# Fitting an antibody Fv to a mycobacterial DUF732 protein

A loop aspartate was the most distinctive residue of this site on the DUF732 domain-containing protein from Mycobacteriaceae: all three heavy-chain CDRs of the starting antibody converged on it. The structures and binding effects described here may be plausible, but all were predicted and none was measured.

Target: MFSRLTTASAIVAAALGSTLALSTGTATASPAQDEQFANILTQLDIPHESPEQAATLGNHICRLLAENGAAGPNPVPVVRGVVTTLTNGGLEKGQAVQVMRASAAIYCPQFGSVMGR

Starting Fv: VH: QVQLTESGPGLVAPSQSLSITCTVSGFSLTSYSVHWVRQPPGKGLEWLVVIWWRGKTVYNSALKSRLSISKDNSKSQVFLKMNSLQTDDTAMYYCARRNTFDYWGQGTTLTVSS VL: DIELTQSPATLSVTPGDSVSLSCRASQSVFDIFHWYQQKSHESPRLLIKYDSFPQSGIPSRFSGSGSGTDFTLSINSVETEDFGMYFCQQSNYTPFTFGGGTKLEIK

Predicted complex (target, then binder):
Amino acid sequence: MFSRLTTASAIVAAALGSTLALSTGTATASPAQDEQFANILTQLDIPHESPEQAATLGNHICRLLAENGAAGPNPVPVVRGVVTTLTNGGLEKGQAVQVMRASAAIYCPQFGSVMGR
Amino acid sequence: QVQLTESGPGLVAPSQSLSITCTVSGFSLTSYSVHWVRQPPGKGLEWLVVIWWRGKTVYNSALKSRLSISKDNSKSQVFLKMNSLQTDDTAMYYCARRNTFDYWGQGTTLTVSS
Amino acid sequence: DIELTQSPATLSVTPGDSVSLSCRASQSVFDIFHWYQQKSHESPRLLIKYDSFPQSGIPSRFSGSGSGTDFTLSINSVETEDFGMYFCQQSNYTPFTFGGGTKLEIK
Repeated sequence: MFSRLTTASAIVAAALGSTLALSTGTATASPAQDEQFANILTQLDIPHESPEQAATLGNHICRLLAENGAAGPNPVPVVRGVVTTLTNGGLEKGQAVQVMRASAAIYCPQFGSVMGR
Repeated sequence: QVQLTESGPGLVAPSQSLSITCTVSGFSLTSYSVHWVRQPPGKGLEWLVVIWWRGKTVYNSALKSRLSISKDNSKSQVFLKMNSLQTDDTAMYYCARRNTFDYWGQGTTLTVSS
Repeated sequence: DIELTQSPATLSVTPGDSVSLSCRASQSVFDIFHWYQQKSHESPRLLIKYDSFPQSGIPSRFSGSGSGTDFTLSINSVETEDFGMYFCQQSNYTPFTFGGGTKLEIK
């Protein structure tokens, strides 16, 4: 099940907190983004326990895109490989495509342009 | 192997309440959403309500004041209650799995008539 | 609420014809859009999920395509068992909504 990979480390929160507190003191972008992503998972019918757990999946998808070279000259095999990884973890292909697009839009927008292919 | 089965009273009088049950097998209610959808005779489909795996519910706003959904995960049952029935609530009532409605029950007919 | 408008309301064809059924959404539902078939006295059956992905067991003559607001179900070489009602549905925004249906009937 893909969920075994999504239970990896959850250390990302420490990297984001300090610079946001200086300017506005508003809710950090991370909690708002996590809630947004969790709502998308609900609409895609992808089970999750919390916005934090949902975010773990989103960040893991972004890591797969980055580590396998989605920013490189040939992103199509990388995108297809991520979809295959998600379907091997139990998602339907349509769910996998849409959750990968949502992950990019919210957590790794540098990969947004390769999702339409 | 995945199966959903609706059961209900069939005939009820106006102003009374409806209770119908969806019994599921081949999947766990802790991992899948279940929806209620109705179809008046000779007409189209109307989505009523969903209950997701952790118990979150969303109702069709047009009917929200009269609808209630709940479930018993250990019995694999989802319950729909509808109050203040009128003749135009006469329809086939289905339960279906997931937001894609990938499996449907056979439906149970409700007739609201005096 | 997202209104789904199906056209035509009725489509009369001879077995072997190829046809397209249309569904238009009142605003973008992205690809979170599904097609169902309902034969007389039966429950609906999922045909195509997420715009273009067939449900398991669906004959290859059925295919879907679309672009956020305009969706098409295509049936290549209609067979006698294909006659019945076809509904579209979106599940991107609650309340989830269905189109009014297209009746596919024998000419």

HC and LC mark the binder's heavy and light chains, and residues without either label belong to the target. Numbering is sequential along each chain.

At the start, HC Ser33, HC Trp52, HC Trp53, HC Arg98 and HC Asn99 surrounded that aspartate, Asp45. The light chain lay mostly along Glu92 and the helix that followed it.

## The Asp45 loop and the neighbouring helix

The first variant was HC S33A + LC F30V + LC N92L + LC F96L. HC Ser33 had hydrogen-bonded to Asp45, LC Phe30 had no steady partner, and the two CDR-L3 residues had grazed Gln43. The combination was predicted to be advantageous and became the template. Hydrogen bonds from HC Ser33 to Asp45 and from HC Asn99 to Thr42 disappeared, but the backbones of LC Ser91 and LC Leu92 now bonded to Gln43. Better seating of CDR-L3 may have outweighed the losses, although no single substitution could be credited.

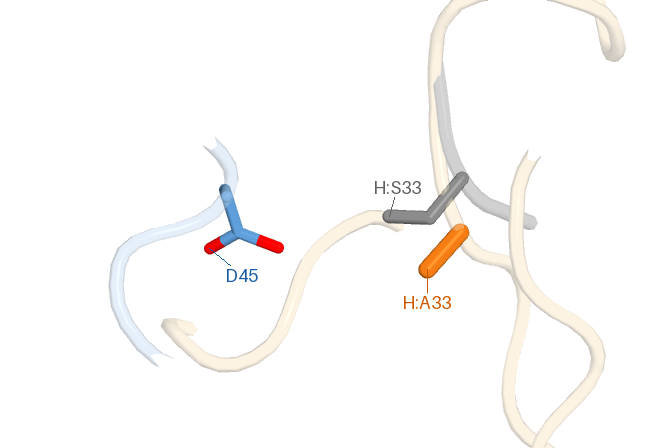
HC S33A beside Asp45, with the old side chain gray, the new one orange and the target blue. In every panel, a dashed line is a polar contact in that particular model; the text follows the consensus of the predictions, so the two can differ.

Next came LC Y50I + LC L92F. In CDR-L2, LC Tyr50 had hydrogen-bonded to the Leu44 backbone and rested against Leu44, Gly94, Gln95 and Gln98, while LC Leu92 held Gln43 through its backbone. The pair was predicted to be severely damaging, and no reliable binding arrangement emerged. Isoleucine, with neither ring nor hydroxyl, probably could not bridge loop and helix, though the phenylalanine may have contributed.

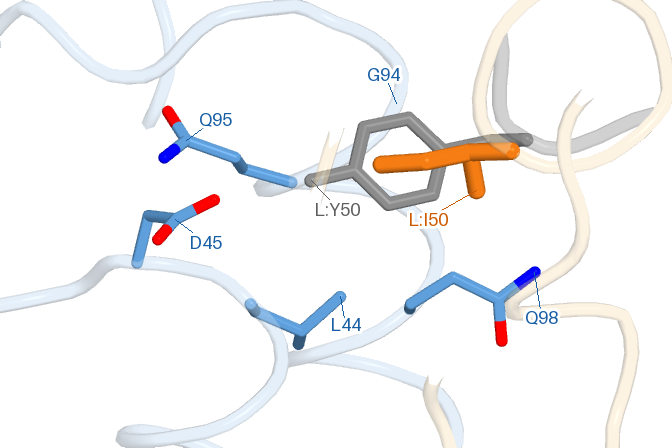
LC Y50I with Leu44, Asp45, Gly94, Gln95 and Gln98.

LC Y50S + LC Y93H changed the same bridging tyrosine, along with one that had brushed Gln43. This too was predicted to be highly damaging, leaving the Fv's placement uncertain. Serine kept a hydroxyl, but presumably on too short a side chain to replace the tyrosine's reach and packing.

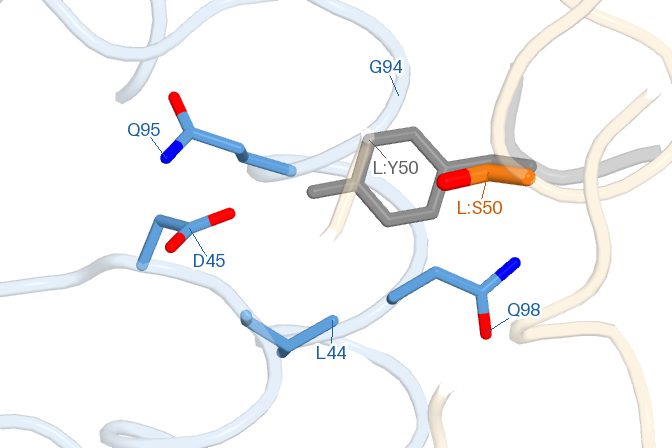
LC Y50S laid onto the template's pose, with Leu44, Asp45, Gly94, Gln95 and Gln98.

In HC S28G + LC D31W + LC Y50F + LC L96K, the bridging position retained its ring. HC Ser28 had no steady contact, LC Asp31 had formed salt bridges with Arg101 and Arg117, and LC Leu96 had skimmed Gln43. The predicted effect was again severely damaging, with no dependable pose. The missing hydroxyl, the lost acid and the new lysine were all possible causes.

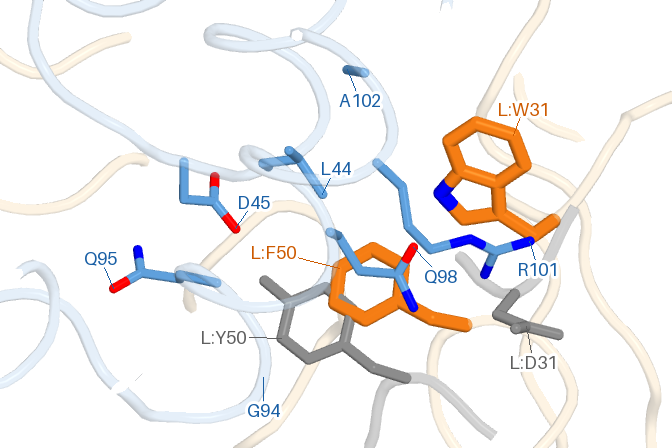
LC Y50F and LC D31W, with target residues including Leu44, Gln98 and Arg101.

LC F53Y + LC L92M altered a CDR-L2 ring lying on Lys93, Gly94 and Val97, and the leucine whose backbone bonded to Gln43. It was predicted to be tolerated, with no clear gain, so the template stayed. LC Tyr53 still covered Lys93 and Gly94, and LC Met92 kept the Gln43 bond, as was reasonable for a main-chain interaction.

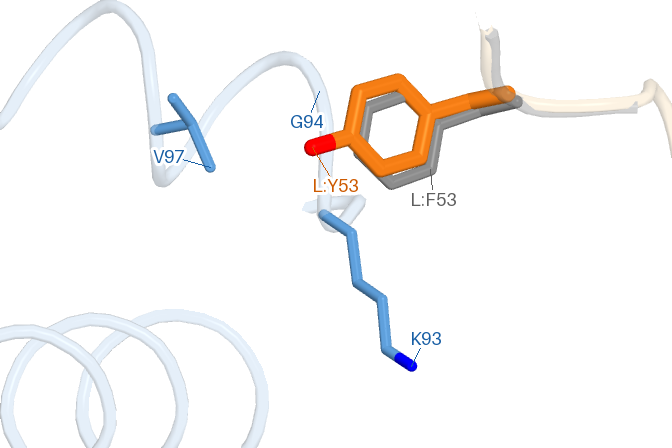
LC F53Y with Lys93, Gly94 and Val97, the old binder laid onto the new pose.

## The interface margins and CDR-L3 at Gln43

HC V58A + LC D51N changed residues in CDR-H2 and CDR-L2, neither of which had steadily touched the target. Predicted to be advantageous, the pair was carried forward. The new residues made no steady contact either, although HC Lys56 gained a hydrogen bond to Asn39. The effect may have been indirect, since contacts at the substituted positions did not explain it.

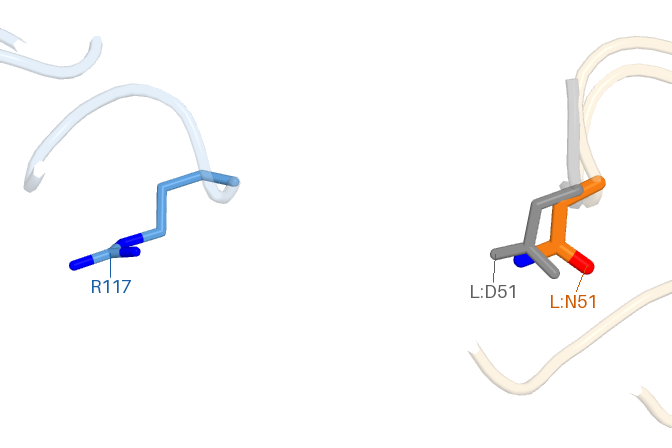
LC D51N with the target's Arg117.

The next variant was HC T100N + LC V30F + LC F53Y + LC L96F. HC Thr100 had lightly touched Asp45, LC Val30 had grazed Gln98 and Arg101, and LC Leu96 had grazed Gln43; LC Phe53 had covered Lys93 and Gly94. The set was predicted to be strongly damaging and gave no trustworthy pose. Because LC F53Y had been tolerated earlier, suspicion fell on the other three, perhaps through crowding by the restored phenylalanines.

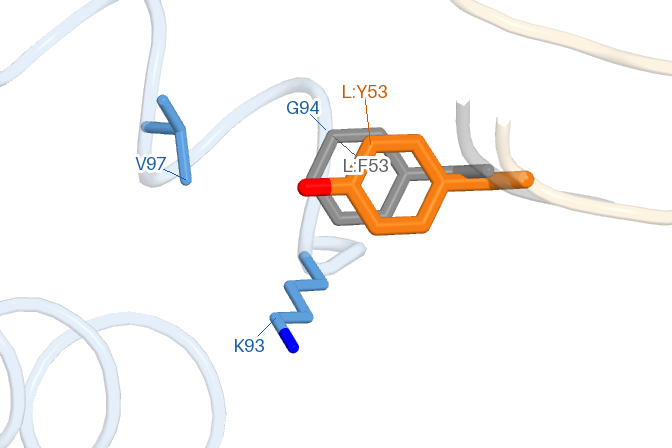
LC F53Y beside Lys93, Gly94 and Val97.

LC S91E was a lone substitution at a serine whose backbone had bonded to Gln43. It was predicted to be severely damaging, and the complex could not be modelled with confidence. A longer, charged side chain probably fitted poorly so near the Asp45 loop. Even a residue that binds through its backbone can have strict side-chain requirements.

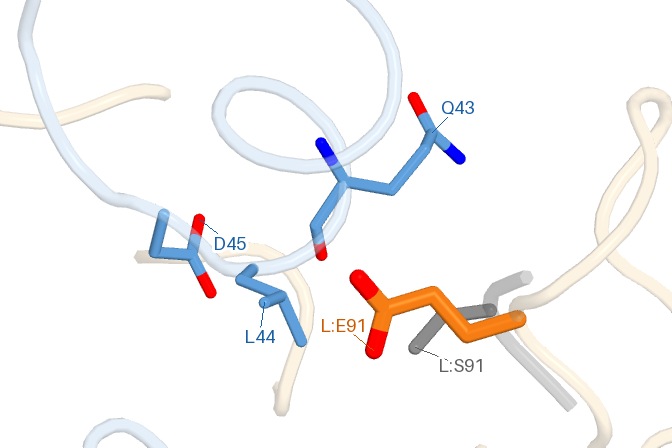
LC S91E laid onto the template's pose, with Gln43, Leu44 and Asp45.

HC T100S + LC I32Y + LC S91K + LC Y93D put the opposite charge at that Gln43-binding position. LC Ile32 had leaned on Gln98, while HC Thr100 and LC Tyr93 had brushed Asp45 and Gln43, respectively. This variant was also predicted to be highly damaging. Yet LC Lys91 bonded to Gln43 and formed a salt bridge with Asp45, the HC Ser100 backbone bonded to Asp45, and LC Tyr32 met Leu44. LC Tyr50 lost its packing against Gln95, and HC Lys56 its bond to Asn39. Burying a lysine may have cost more than its contacts returned.

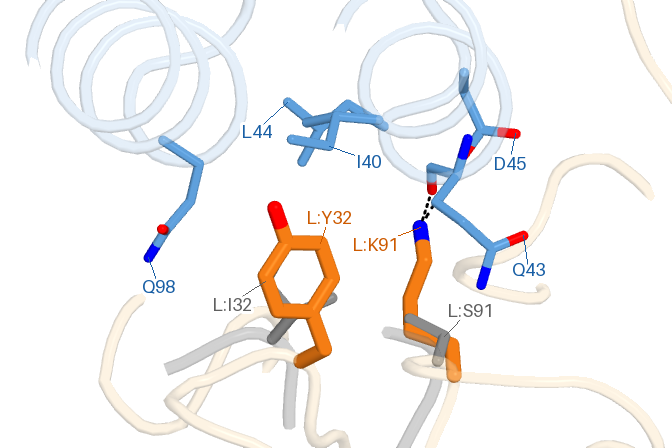
LC I32Y and LC S91K with Ile40, Gln43, Leu44, Asp45 and Gln98.

HC S31T + LC V30I + LC Y93F + LC L96Y involved only glancing contacts: Pro47 for the first residue, Gln98 and Arg101 for the second, and Gln43 for the others. The result was predicted to be damaging. LC Tyr96 hydrogen-bonded to Gln43, but the pose shifted and the backbone bonds from LC Ser91 and LC Leu92 vanished. That was apparently a poor exchange, despite added contacts with Thr42 and Glu92.

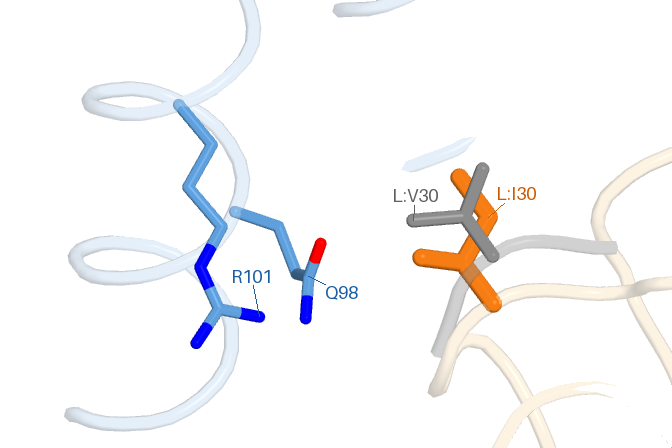
LC V30I near Gln98 and Arg101.

## The acidic flanks at Glu49 and Glu92

HC R54S shortened a CDR-H2 arginine that had lain against Glu49. It was predicted to be tolerated, making little difference, and was not retained. Serine had no steady contact, suggesting that the arginine had contributed little despite its acidic neighbour.

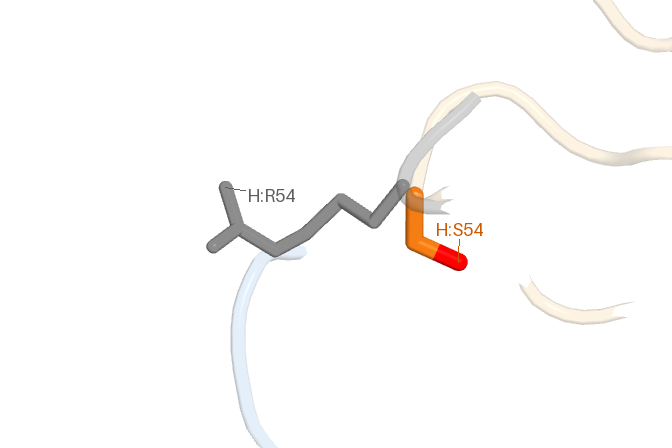
HC R54S, the old binder laid onto the new pose, with no target residue close enough to draw.

LC K49I + LC S91R replaced a framework lysine salt-bridged to Glu92 and the serine bonded to Gln43. Together they were predicted to be severely damaging. The new residues only grazed those partners, the Fv moved, and the bonds from HC Arg98 to Gln95 and LC Leu92 to Gln43 were lost. Given the earlier results at LC Ser91, the bulky, charged arginine was the likelier cause.

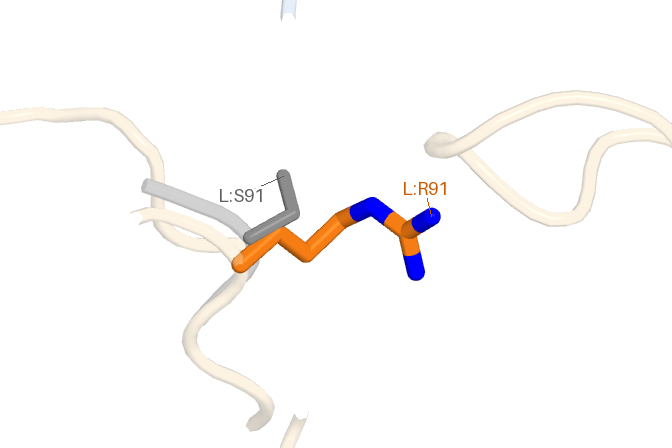
LC S91R, the old binder laid onto the new pose, with no target residue in drawing range.

LC Q55E added a charge at a CDR-L2 position without steady target contact. The change was predicted to be neutral, and the template stood. Although the pose shifted, glutamate found no partner either, probably because it lay outside the interface.

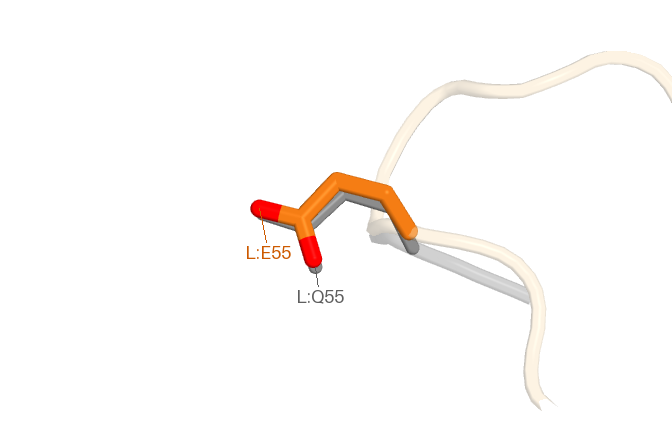
LC Q55E, with no target residue near enough to show.

In HC S31A + HC R54K + LC L92W, the old residues had respectively brushed Pro47, rested on Glu49 and bonded to Gln43. The trio was predicted to be strongly damaging. HC Lys54 gained a bond to the Glu49 backbone, and LC Trp92 reached Ile40 while still holding Gln43, but the pose shifted and HC Arg98 lost its bond to Gln95. The large indole may have displaced the Fv, though its effect was not isolated.

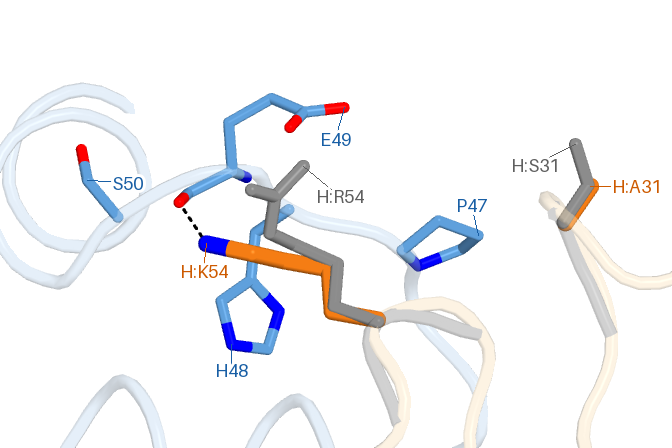
HC R54K and HC S31A with Pro47, His48, Glu49 and Ser50, the old binder laid onto the new pose.

## The light chain along the helix and loop

HC R54G + LC D31E + LC F53Y changed the arginine on Glu49, the aspartate paired with Arg101, and the ring over Lys93 and Gly94. This combination was predicted to be advantageous and became the template. Glycine gave up Glu49, both light-chain residues kept their partners, and HC Asn99 regained its bond to the Thr42 backbone. A more flexible CDR-H2 or the longer acid might have eased the fit, but their shares could not be separated.

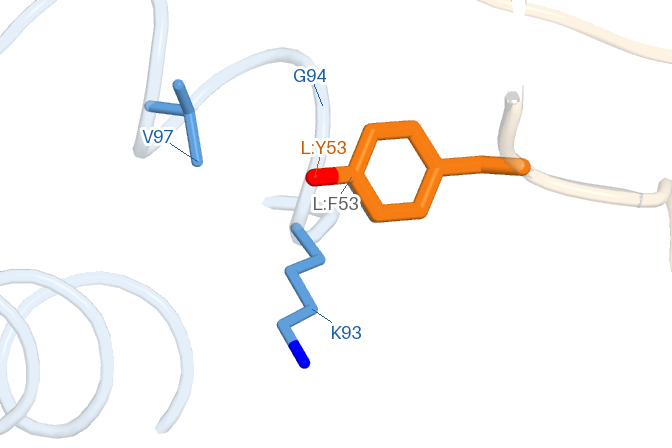
LC F53Y with Lys93, Gly94 and Val97, the old binder overlaid on the new pose.

LC K49P + LC Y53S + LC Y93F followed. The lysine had packed and paired with Glu92, LC Tyr53 had covered Lys93 and Gly94, and LC Tyr93 had skimmed Ser18 and Gln43. The variant was predicted to be damaging. All three new residues made only faint contact, although LC Glu31 gained a bond to Gln98. Losing the ring on the helix, or forcing proline into the framework, could have accounted for it.

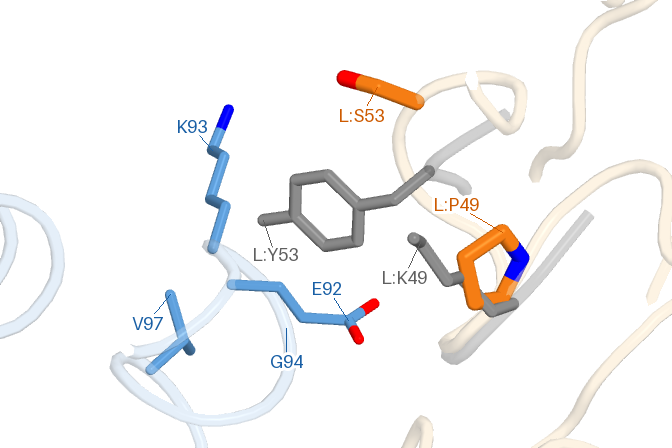
LC Y53S and LC K49P with Glu92, Lys93, Gly94 and Val97.

LC K49G alone removed the same lysine side chain from beside Glu92. It was predicted to be advantageous and entered the template. Glycine made no steady contact, and HC Asp102 now sat near the like-charged Glu92, but LC Tyr50 gained packing against Gln98. The salt bridge was evidently dispensable, and the freed space or flexibility may have let the adjacent tyrosine settle.

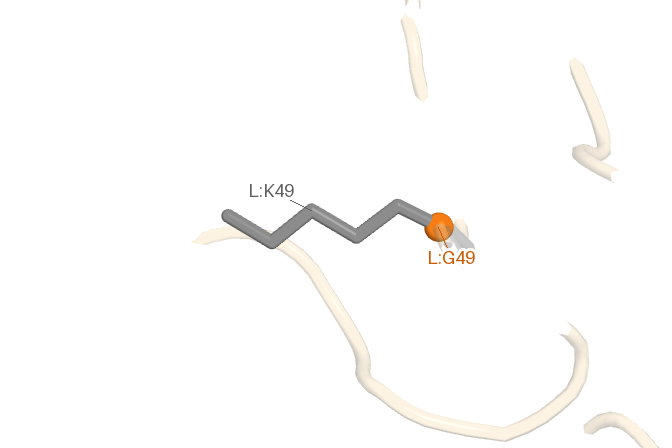
LC K49G, the old binder laid onto the new pose, with no target residue close enough to appear.

LC S91D + LC T94S changed the serine bonded to Gln43 and a threonine that had grazed it. The pair was predicted to be severely damaging and was dropped. LC Asp91 kept the backbone bond and LC Ser94 had no steady contact, while Leu44 lost both its packing with LC Ile32 and its bond to LC Tyr50. Charge in place of LC Ser91 had probably disturbed the neighbourhood again.

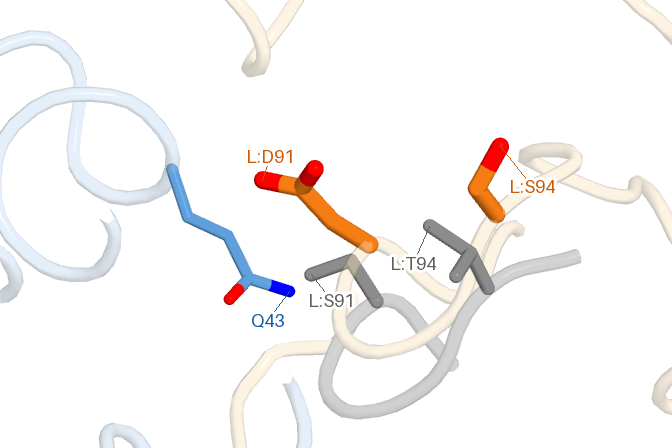
LC T94S and LC S91D beside Gln43.

## What the site asked of a binder

The best design overall was the template containing LC K49G, predicted to be far better than the start. It carried HC S33A + HC R54G + HC V58A and LC F30V + LC D31E + LC K49G + LC D51N + LC F53Y + LC N92L + LC F96L, and its interface was modelled with confidence.

Final Fv: VH: QVQLTESGPGLVAPSQSLSITCTVSGFSLTSYAVHWVRQPPGKGLEWLVVIWWGGKTAYNSALKSRLSISKDNSKSQVFLKMNSLQTDDTAMYYCARRNTFDYWGQGTTLTVSS VL: DIELTQSPATLSVTPGDSVSLSCRASQSVVEIFHWYQQKSHESPRLLIGYNSYPQSGIPSRFSGSGSGTDFTLSINSVETEDFGMYFCQQSLYTPLTFGGGTKLEIK

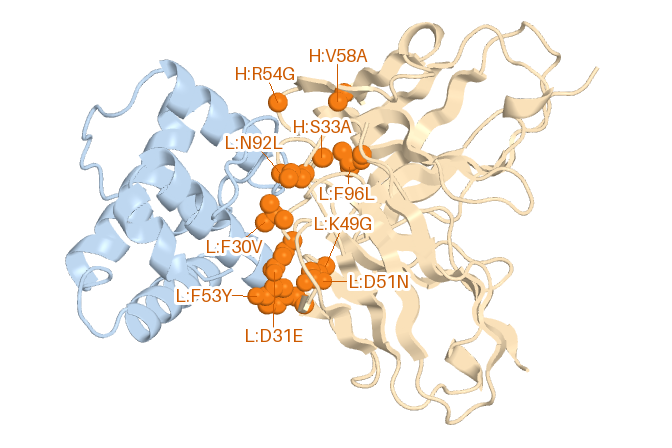
The final complex, with the target pale blue, the binder pale orange and side chains that differ from the start as orange spheres.

The predictions favored a binder that held the Asp45 loop and the neighbouring helix together. The aromatic HC Trp52 and HC Trp53 covered the stretch from Thr42 to His48, the basic HC Arg98 paired with Asp45 and Glu92, and the polar HC Asn99 bonded to the Thr42 and Gln43 backbones. These were never substituted, so their importance was inferred from contacts alone.

On the light chain, the predictions favored tyrosine at LC 50 to span loop and helix, an aromatic ring at LC 53, an acid at LC 31 facing Arg101, and glycine over lysine at LC 49. CDR-L3 did best with its backbone presented to Gln43, using a small, neutral serine at LC 91, leucine or methionine at LC 92, and leucine at LC 96.

They argued against charge of either sign at LC 91. Replacing LC Tyr50 or putting aromatics at LC 92 or LC 96 also fared poorly, though these were only tried alongside other substitutions. Extra salt bridges and hydrogen bonds did not reliably improve predicted binding, especially when existing contacts with Gln43, Leu44 or Gln95 were lost in exchange.